Reshaping a minibinder against a GYD domain

The target is a protein of the GYD domain superfamily from the PVC group of bacteria, and the sequence used here may be just one domain of it.

Target sequence: METFFMFGKYSSDALKKISPERTRKVISTIQKLGGRVKSVYALLGNNDLVFIVSLPNAAQATIASIALTKMTGISFTTSPAIPVDQFDRLFNKYN

The site is mostly helical. It offers a hydrophobic patch made of Leu33, Ala59, Ile63, Ile66, Ala67 and Met71, along with the positively charged Lys25, Lys32 and Lys70, the polar Thr29 and Gln60, and a loop carrying Pro56 and Asn57.

The starting binder, 89 residues long: SRREEFRRYKRALLEVARTEGPEVALEALLVIKEVDPEIGKKLFRALVRESPEFRRVAERYRKDPEYAEVLDELFAALEEGDDEEEEEQ

Modelled complex:
Amino acid sequence: METFFMFGKYSSDALKKISPERTRKVISTIQKLGGRVKSVYALLGNNDLVFIVSLPNAAQATIASIALTKMTGISFTTSPAIPVDQFDRLFNKYN
Amino acid sequence: SRREEFRRYKRALLEVARTEGPEVALEALLVIKEVDPEIGKKLFRALVRESPEFRRVAERYRKDPEYAEVLDELFAALEEGDDEEEEEQ
């Protein structure tokens, strides 16, 4: 299981359809792909929201990104992520 | 584009099948089909052609009442192509 940050930007149409129903559809889709939604935040800035999810690997994350973009009209940019302490251990291992 | 979308999906599904198994790839394909039935049917045809193992898993799922309706639809689309080939012969 890996962690992904799915950053979303609304289309003009998607802005009018912010709802708990849309969030439930995202959660259900992630679950069907073998993952779970850890957290969801509305963002003030360059992106409009983020879903923090766990999925088995990047292939499922790719499928999720395409399918959820089409389903919701939210343009997702997805980044794999690791905890910063894990990142630091990897760096120190090479040093 | 829809052609680029198909290629991205297919690459991802083949990788899921390789790393997680054909059952997990089938589950992911069903997610795609729900969102876009046209691409889902094309992807099913492609995976069945390229993987006998995937076809066997799909046949097994066809017998599961939870999946029977959607798998019947997918196989019907594939069988229509087979029927067309037989008519040409």

The binder meets the site mainly through its first two helices. Each variant makes a swap in the current lead, initially this starting design, and is compared with it. All structures and effects on binding are computed, and none has been tested by experiment.

With Glu20Ala, in the binder's first helix, predicted affinity falls sharply. The glutamate hydrogen bonds to the target's Asn57, which alanine's methyl group cannot do. The model cannot place this variant reliably, so blaming that bond is only a guess.

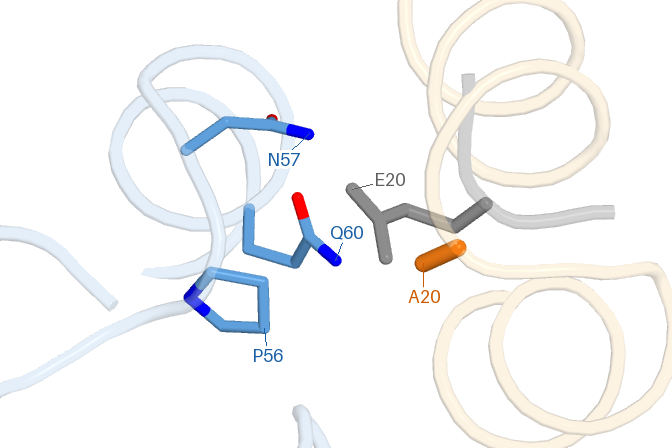
Glu20Ala near the target's Pro56, Asn57 and Gln60, with the old side chain gray, the new one orange and target residues blue. Each close-up shows one of several predicted models, with close polar atoms joined by dashes; the discussion ignores those that don't recur across predictions.

Val16Leu, a turn earlier, is predicted to bind much more weakly. Valine rests against the target's Ala59 and Gln60, while leucine keeps only Gln60. Both are hydrophobic, so the trouble is probably leucine's longer shape.

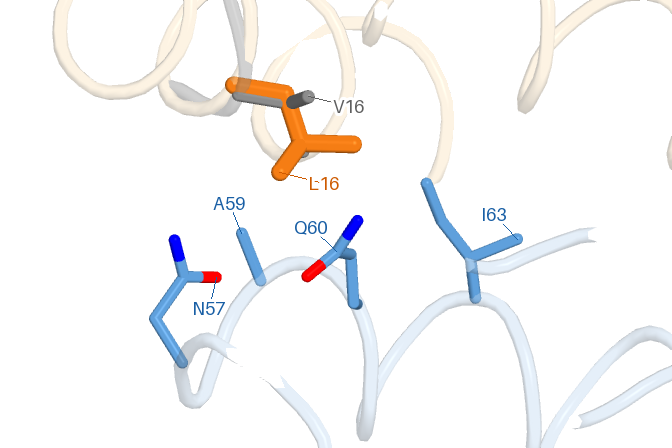
Val16Leu beside the target's Ala59, Gln60 and Ile63.

In the second helix, Val31Thr is expected to reduce affinity greatly. Valine lies against the target's Lys32 and Leu33, and the variant has no dependable bound position. Threonine has nearly the same shape but trades a methyl for a hydroxyl, which suggests that this spot needs to be nonpolar.

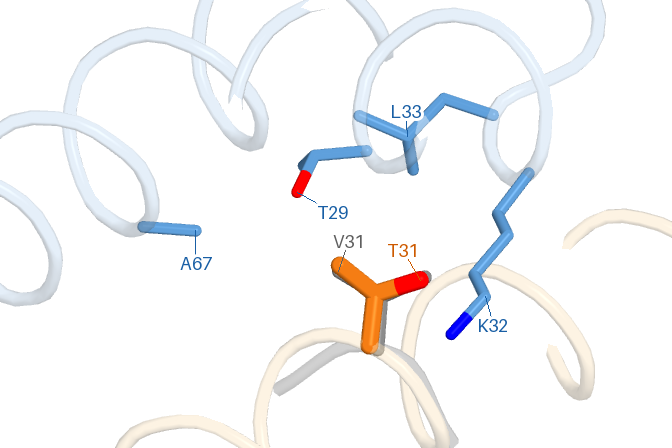
Val31Thr with the target's Thr29, Lys32, Leu33 and Ala67.

Val35Ala, one turn along, is predicted to bind more tightly. Valine contacts the target's Ala67 and Lys70, whereas alanine contacts Ala67 and Met71. Next door, the binder's Glu34 gains a salt bridge to the target's Lys25 and also reaches Met71. The smaller side chain may let the second helix settle closer.

The first helix gives something up: Ala12 loses the target's Thr62, Val16 loses Ala59, and Glu20 no longer bonds to Asn57, so that bond is evidently dispensable here. This variant becomes the current lead, and Ala35 is carried forward.

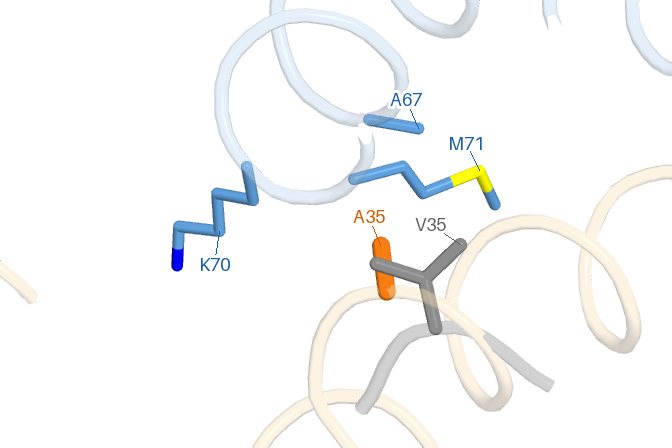
Val35Ala next to the target's Ala67, Lys70 and Met71.

At the same position, Ala35Trp sends predicted affinity far lower. Alanine's snug contact with the target's Ala67 and Met71 gives way to an uncertain binding arrangement. There is probably no room for an indole ring between these helices.

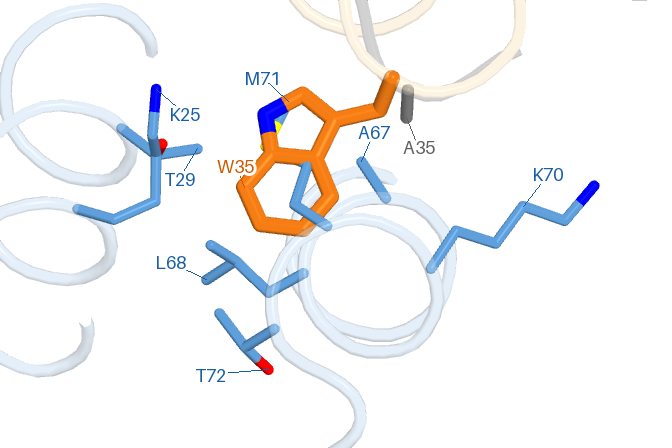
Ala35Trp laid onto the earlier design's pose, near the target's Ala67, Lys70 and Met71.

Ala35Leu is also predicted to be severely damaging, and again the model cannot say where the binder sits. Leucine should suit the chemistry of the target's Ala67 and Met71, so bulk is the likelier problem, consistent with alanine outdoing valine.

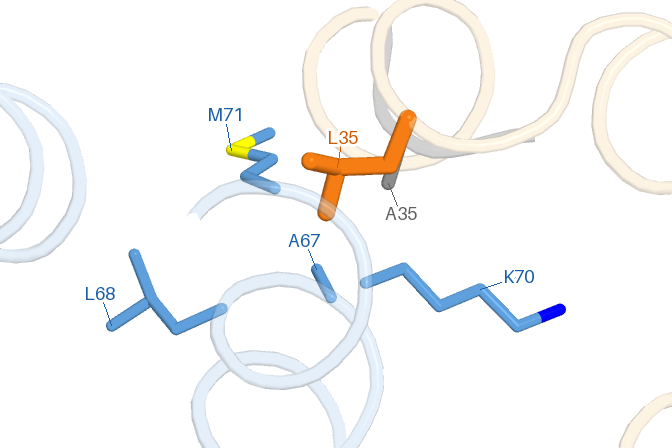
Ala35Leu superimposed on the earlier design's pose, with the target's Ala67, Leu68, Lys70 and Met71.

For Ala28Ile, earlier in the second helix, predicted affinity drops steeply. Alanine only grazes the target's Leu33 and Ile63, and isoleucine makes full contact with both. But the binder's Leu13 loses Ile63, and its Thr19 loses a hydrogen bond to the target's Asn57. Filling space under one helix seems to push the other out of place.

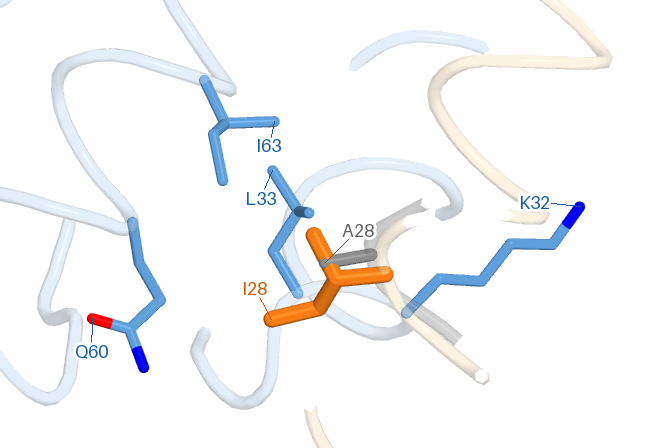
Ala28Ile facing the target's Leu33 and Ile63.

Back in the first helix, Ala12Trp is predicted to bind far more weakly. Alanine nestles against the target's Ala59 and Ile63, and with tryptophan no trustworthy complex emerges. A spot that a methyl group can bridge is probably too tight for a large ring.

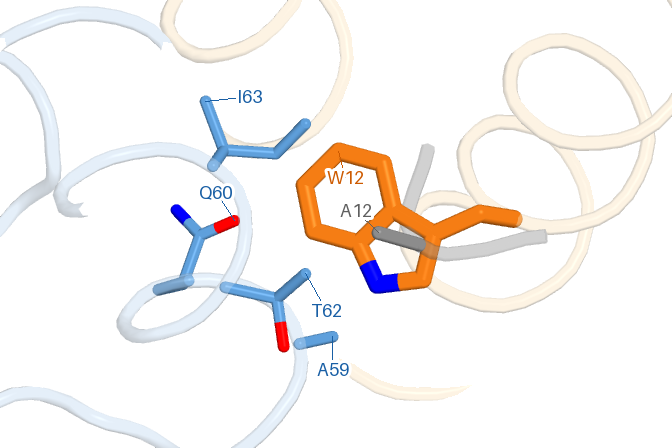
Ala12Trp among the target's Ala59, Gln60, Thr62 and Ile63.

Arg8Asn, a turn earlier, leaves predicted affinity about the same. Arginine leans on the target's Ile66, which the shorter asparagine just brushes. Neither that contact nor the positive charge appears to be needed.

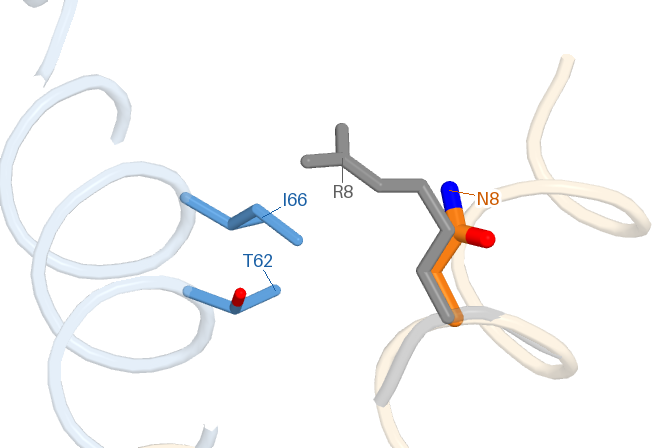
Arg8Asn near the target's Thr62 and Ile66.

With Ala12Leu, predicted affinity is lower. Leucine keeps the target's Ala59 and Ile63 and adds Thr62, but other contacts suffer. The binder's Glu5 loses the target's Ile66, and its Tyr9 loses both Ile63 and a hydrogen bond to the backbone of Ala67. The extra bulk likely props the first helix away from the surface.

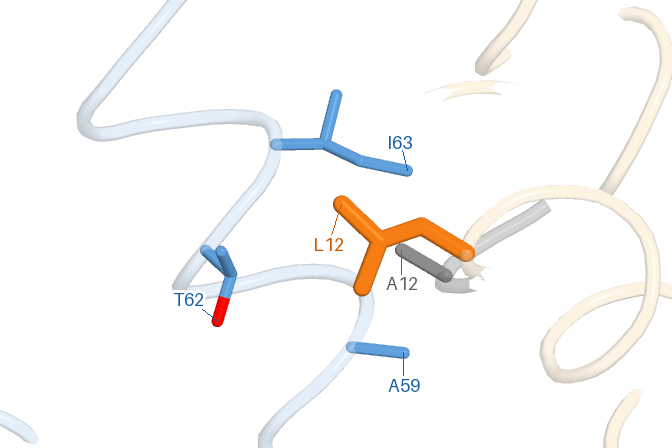
Ala12Leu against the target's Ala59, Thr62 and Ile63.

The neighboring swap Leu13Tyr is expected to reduce affinity by a wide margin. Leucine makes a hydrophobic contact with the target's Ile63, while the tyrosine variant cannot be positioned with confidence. A rigid ring with a polar tip may fit poorly where a flexible aliphatic chain sat.

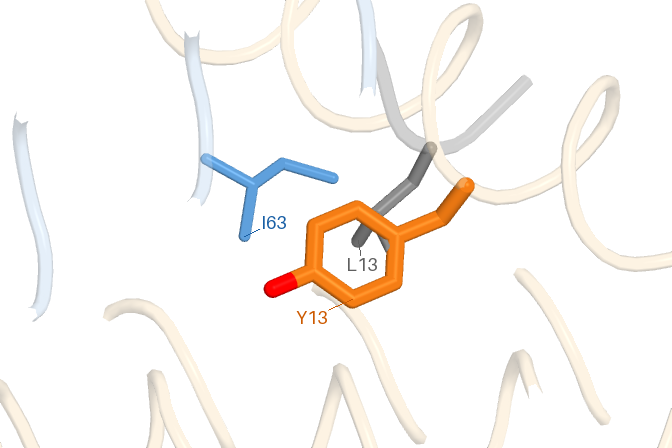
Leu13Tyr beside the target's Ile63.

Glu15Trp, further along the first helix, brings a large fall in predicted affinity. Glutamate and tryptophan both touch the target's Ala59, so the contacts do not explain the result.

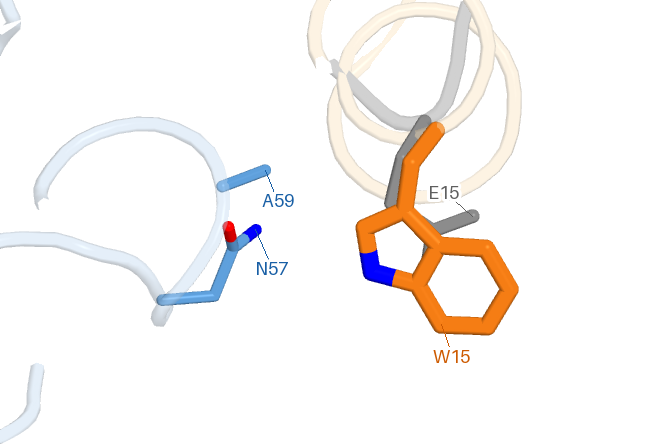
Glu15Trp with the target's Asn57 and Ala59.

In the second helix, Ala35Asp is predicted to bind much more weakly. Where alanine sits firmly on the target's Ala67 and Met71, aspartate only skims them and Lys70. The binder's Glu34 loses its Lys25 salt bridge and its Met71 contact. New contacts from the binder's Glu5, Ala12 and Val16, to the target's Lys70, Thr62 and Ala59 respectively, do not compensate. A carboxylate is probably unwelcome on this nonpolar surface, even with a lysine nearby.

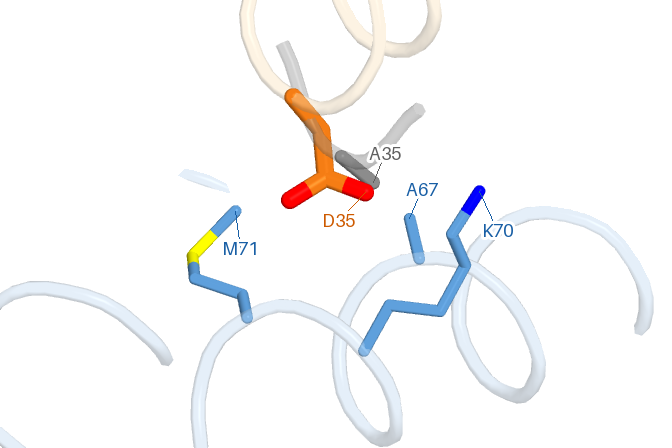
Ala35Asp near the target's Ala67, Lys70 and Met71.

Arg2Met, at the start of the first helix, is predicted to be tolerated, with little change either way. Arginine puts a positive charge close to the target's Lys70, and methionine makes no consistent contact with the target. Any repulsion is probably weak at this edge of the interface, and the current lead keeps Arg2.

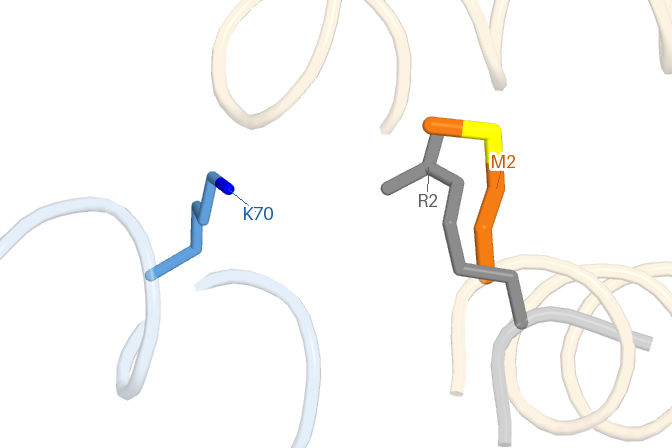
Arg2Met and the target's Lys70.

Predicted affinity is far lower for Ile32Trp, in the second helix. The binder's isoleucine meets the target's Ile63, and tryptophan leaves the binding arrangement unresolved. The binder's Tyr9, Ala12 and Leu13 also gather around Ile63, which likely leaves little space for a bigger residue.

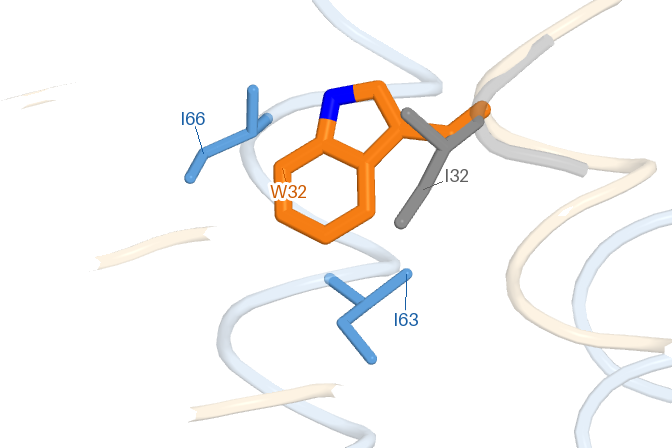
Ile32Trp by the target's Ile63 and Ile66.

Ala12Val is predicted to be heavily damaging. In place of alanine's fit against the target's Ala59 and Ile63, the model finds no convincing bound position. Valine fares worse than the larger leucine, so size is not the whole story. Its branch close to the backbone may crowd the contact, and such residues are also less comfortable in helices.

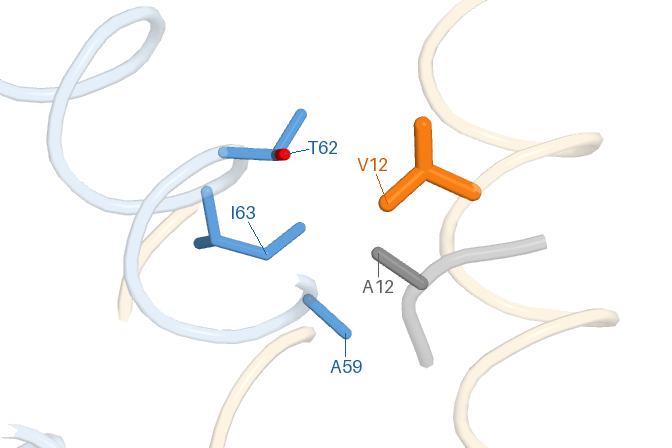
Ala12Val alongside the target's Ala59, Thr62 and Ile63.

Val31Thr, now on the lead that carries Ala35, again makes predicted affinity fall sharply. This time the binder can be placed. Valine's firm contact with the target's Lys32 and Leu33 fades to glancing touches on those residues and on Thr29, Ala67 and Met71, although the binder's Val16 regains the target's Ala59. The result in both backgrounds supports the idea that a hydroxyl is costly here.

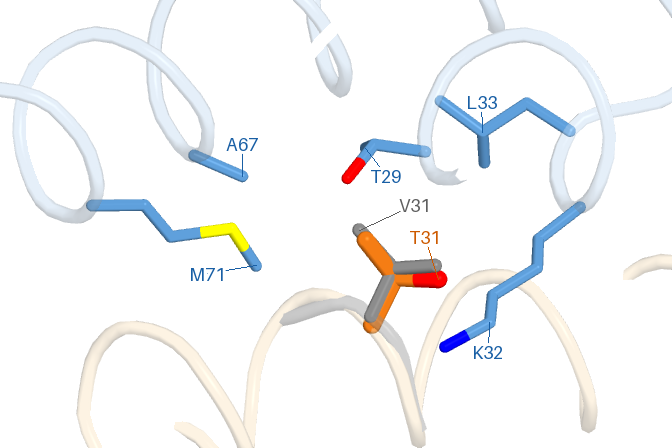
Val31Thr amid the target's Thr29, Lys32, Leu33, Ala67 and Met71.

With Glu15Asn, predicted affinity holds roughly steady. Asparagine keeps the contact with the target's Ala59, so the negative charge seems unnecessary. Set beside the tryptophan result, this suggests that the position accepts modest polar side chains but not a bulky aromatic one. Glu15 stays.

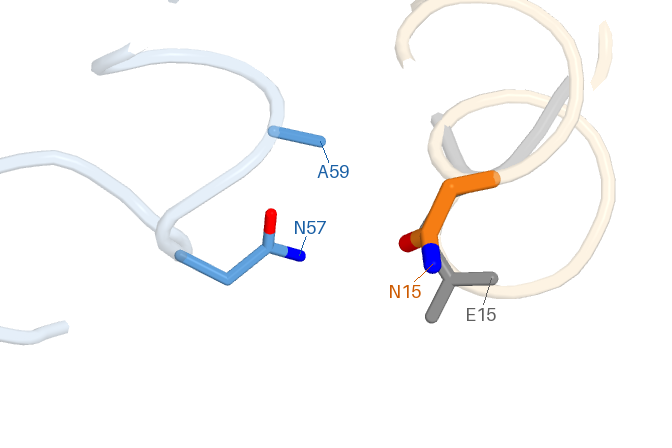
Glu15Asn close to the target's Asn57 and Ala59.

Arg8Ala is expected to enhance affinity. Arginine's contact with the target's Ile66 dwindles to a light touch, just as it does with asparagine, so the contacts do not account for the gain. One possibility is that both swaps remove a positive charge facing a lysine-rich site, but only alanine also favors a helix. This variant becomes the current lead.

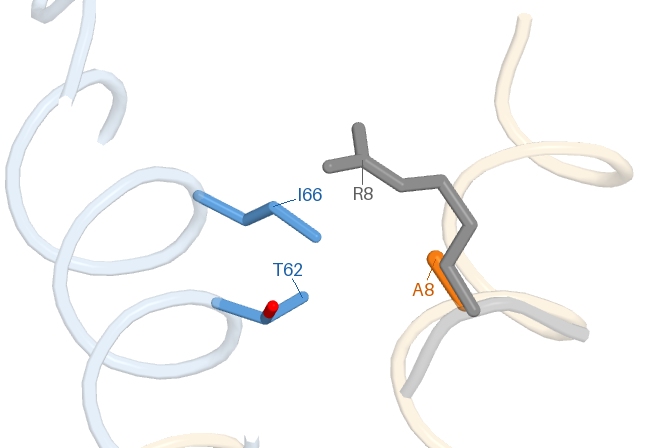
Arg8Ala with the target's Thr62 and Ile66.

The best design overall is therefore Arg8Ala/Val35Ala. It is predicted to bind much more tightly than the starting design, and its interface is modeled with confidence.

Final sequence: SRREEFRAYKRALLEVARTEGPEVALEALLVIKEADPEIGKKLFRALVRESPEFRRVAERYRKDPEYAEVLDELFAALEEGDDEEEEEQ

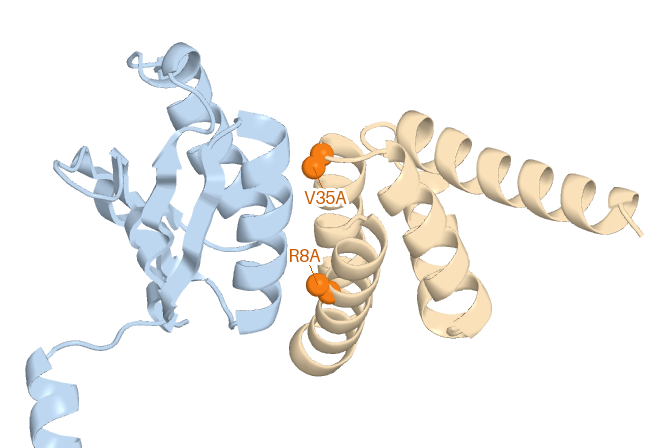
The whole final complex, with the target pale blue, the binder pale orange and the side chains changed by Arg8Ala/Val35Ala as orange spheres.

For this target, the predictions favor a close-fitting hydrophobic center. The binder's Tyr9, Leu13 and Ile32 surround the target's Ile63, with Tyr9 also covering Ile66 and hydrogen bonding to the Ala67 backbone. Compact valines suit binder position 16, over the target's Ala59 and Gln60, and position 31, over its Lys32 and Leu33. Alanine is the best residue tried at binder positions 12, 28 and 35, where the helices seem to need a close approach, and at the more peripheral position 8.

Around that center, the modeled interface pairs acids with the target's lysines: the binder's Glu5 and Asp36 with Lys70, and its Glu34 with Lys25 and Lys32. The binder's Thr19 hydrogen bonds to the target's Asn57. These residues and Tyr9 are never swapped, so their value is inferred from structure alone. Binder positions 2 and 15 allow some change, while Glu20 is safer kept, given the predicted cost of replacing it in the starting design.

The predictions argue against larger side chains at binder positions 12, 13, 16, 28, 32 and 35, tryptophan at 15, and a hydroxyl at 31 or a carboxylate at 35. On this surface, a side chain that gains contact for itself can cost its neighbors more than it adds.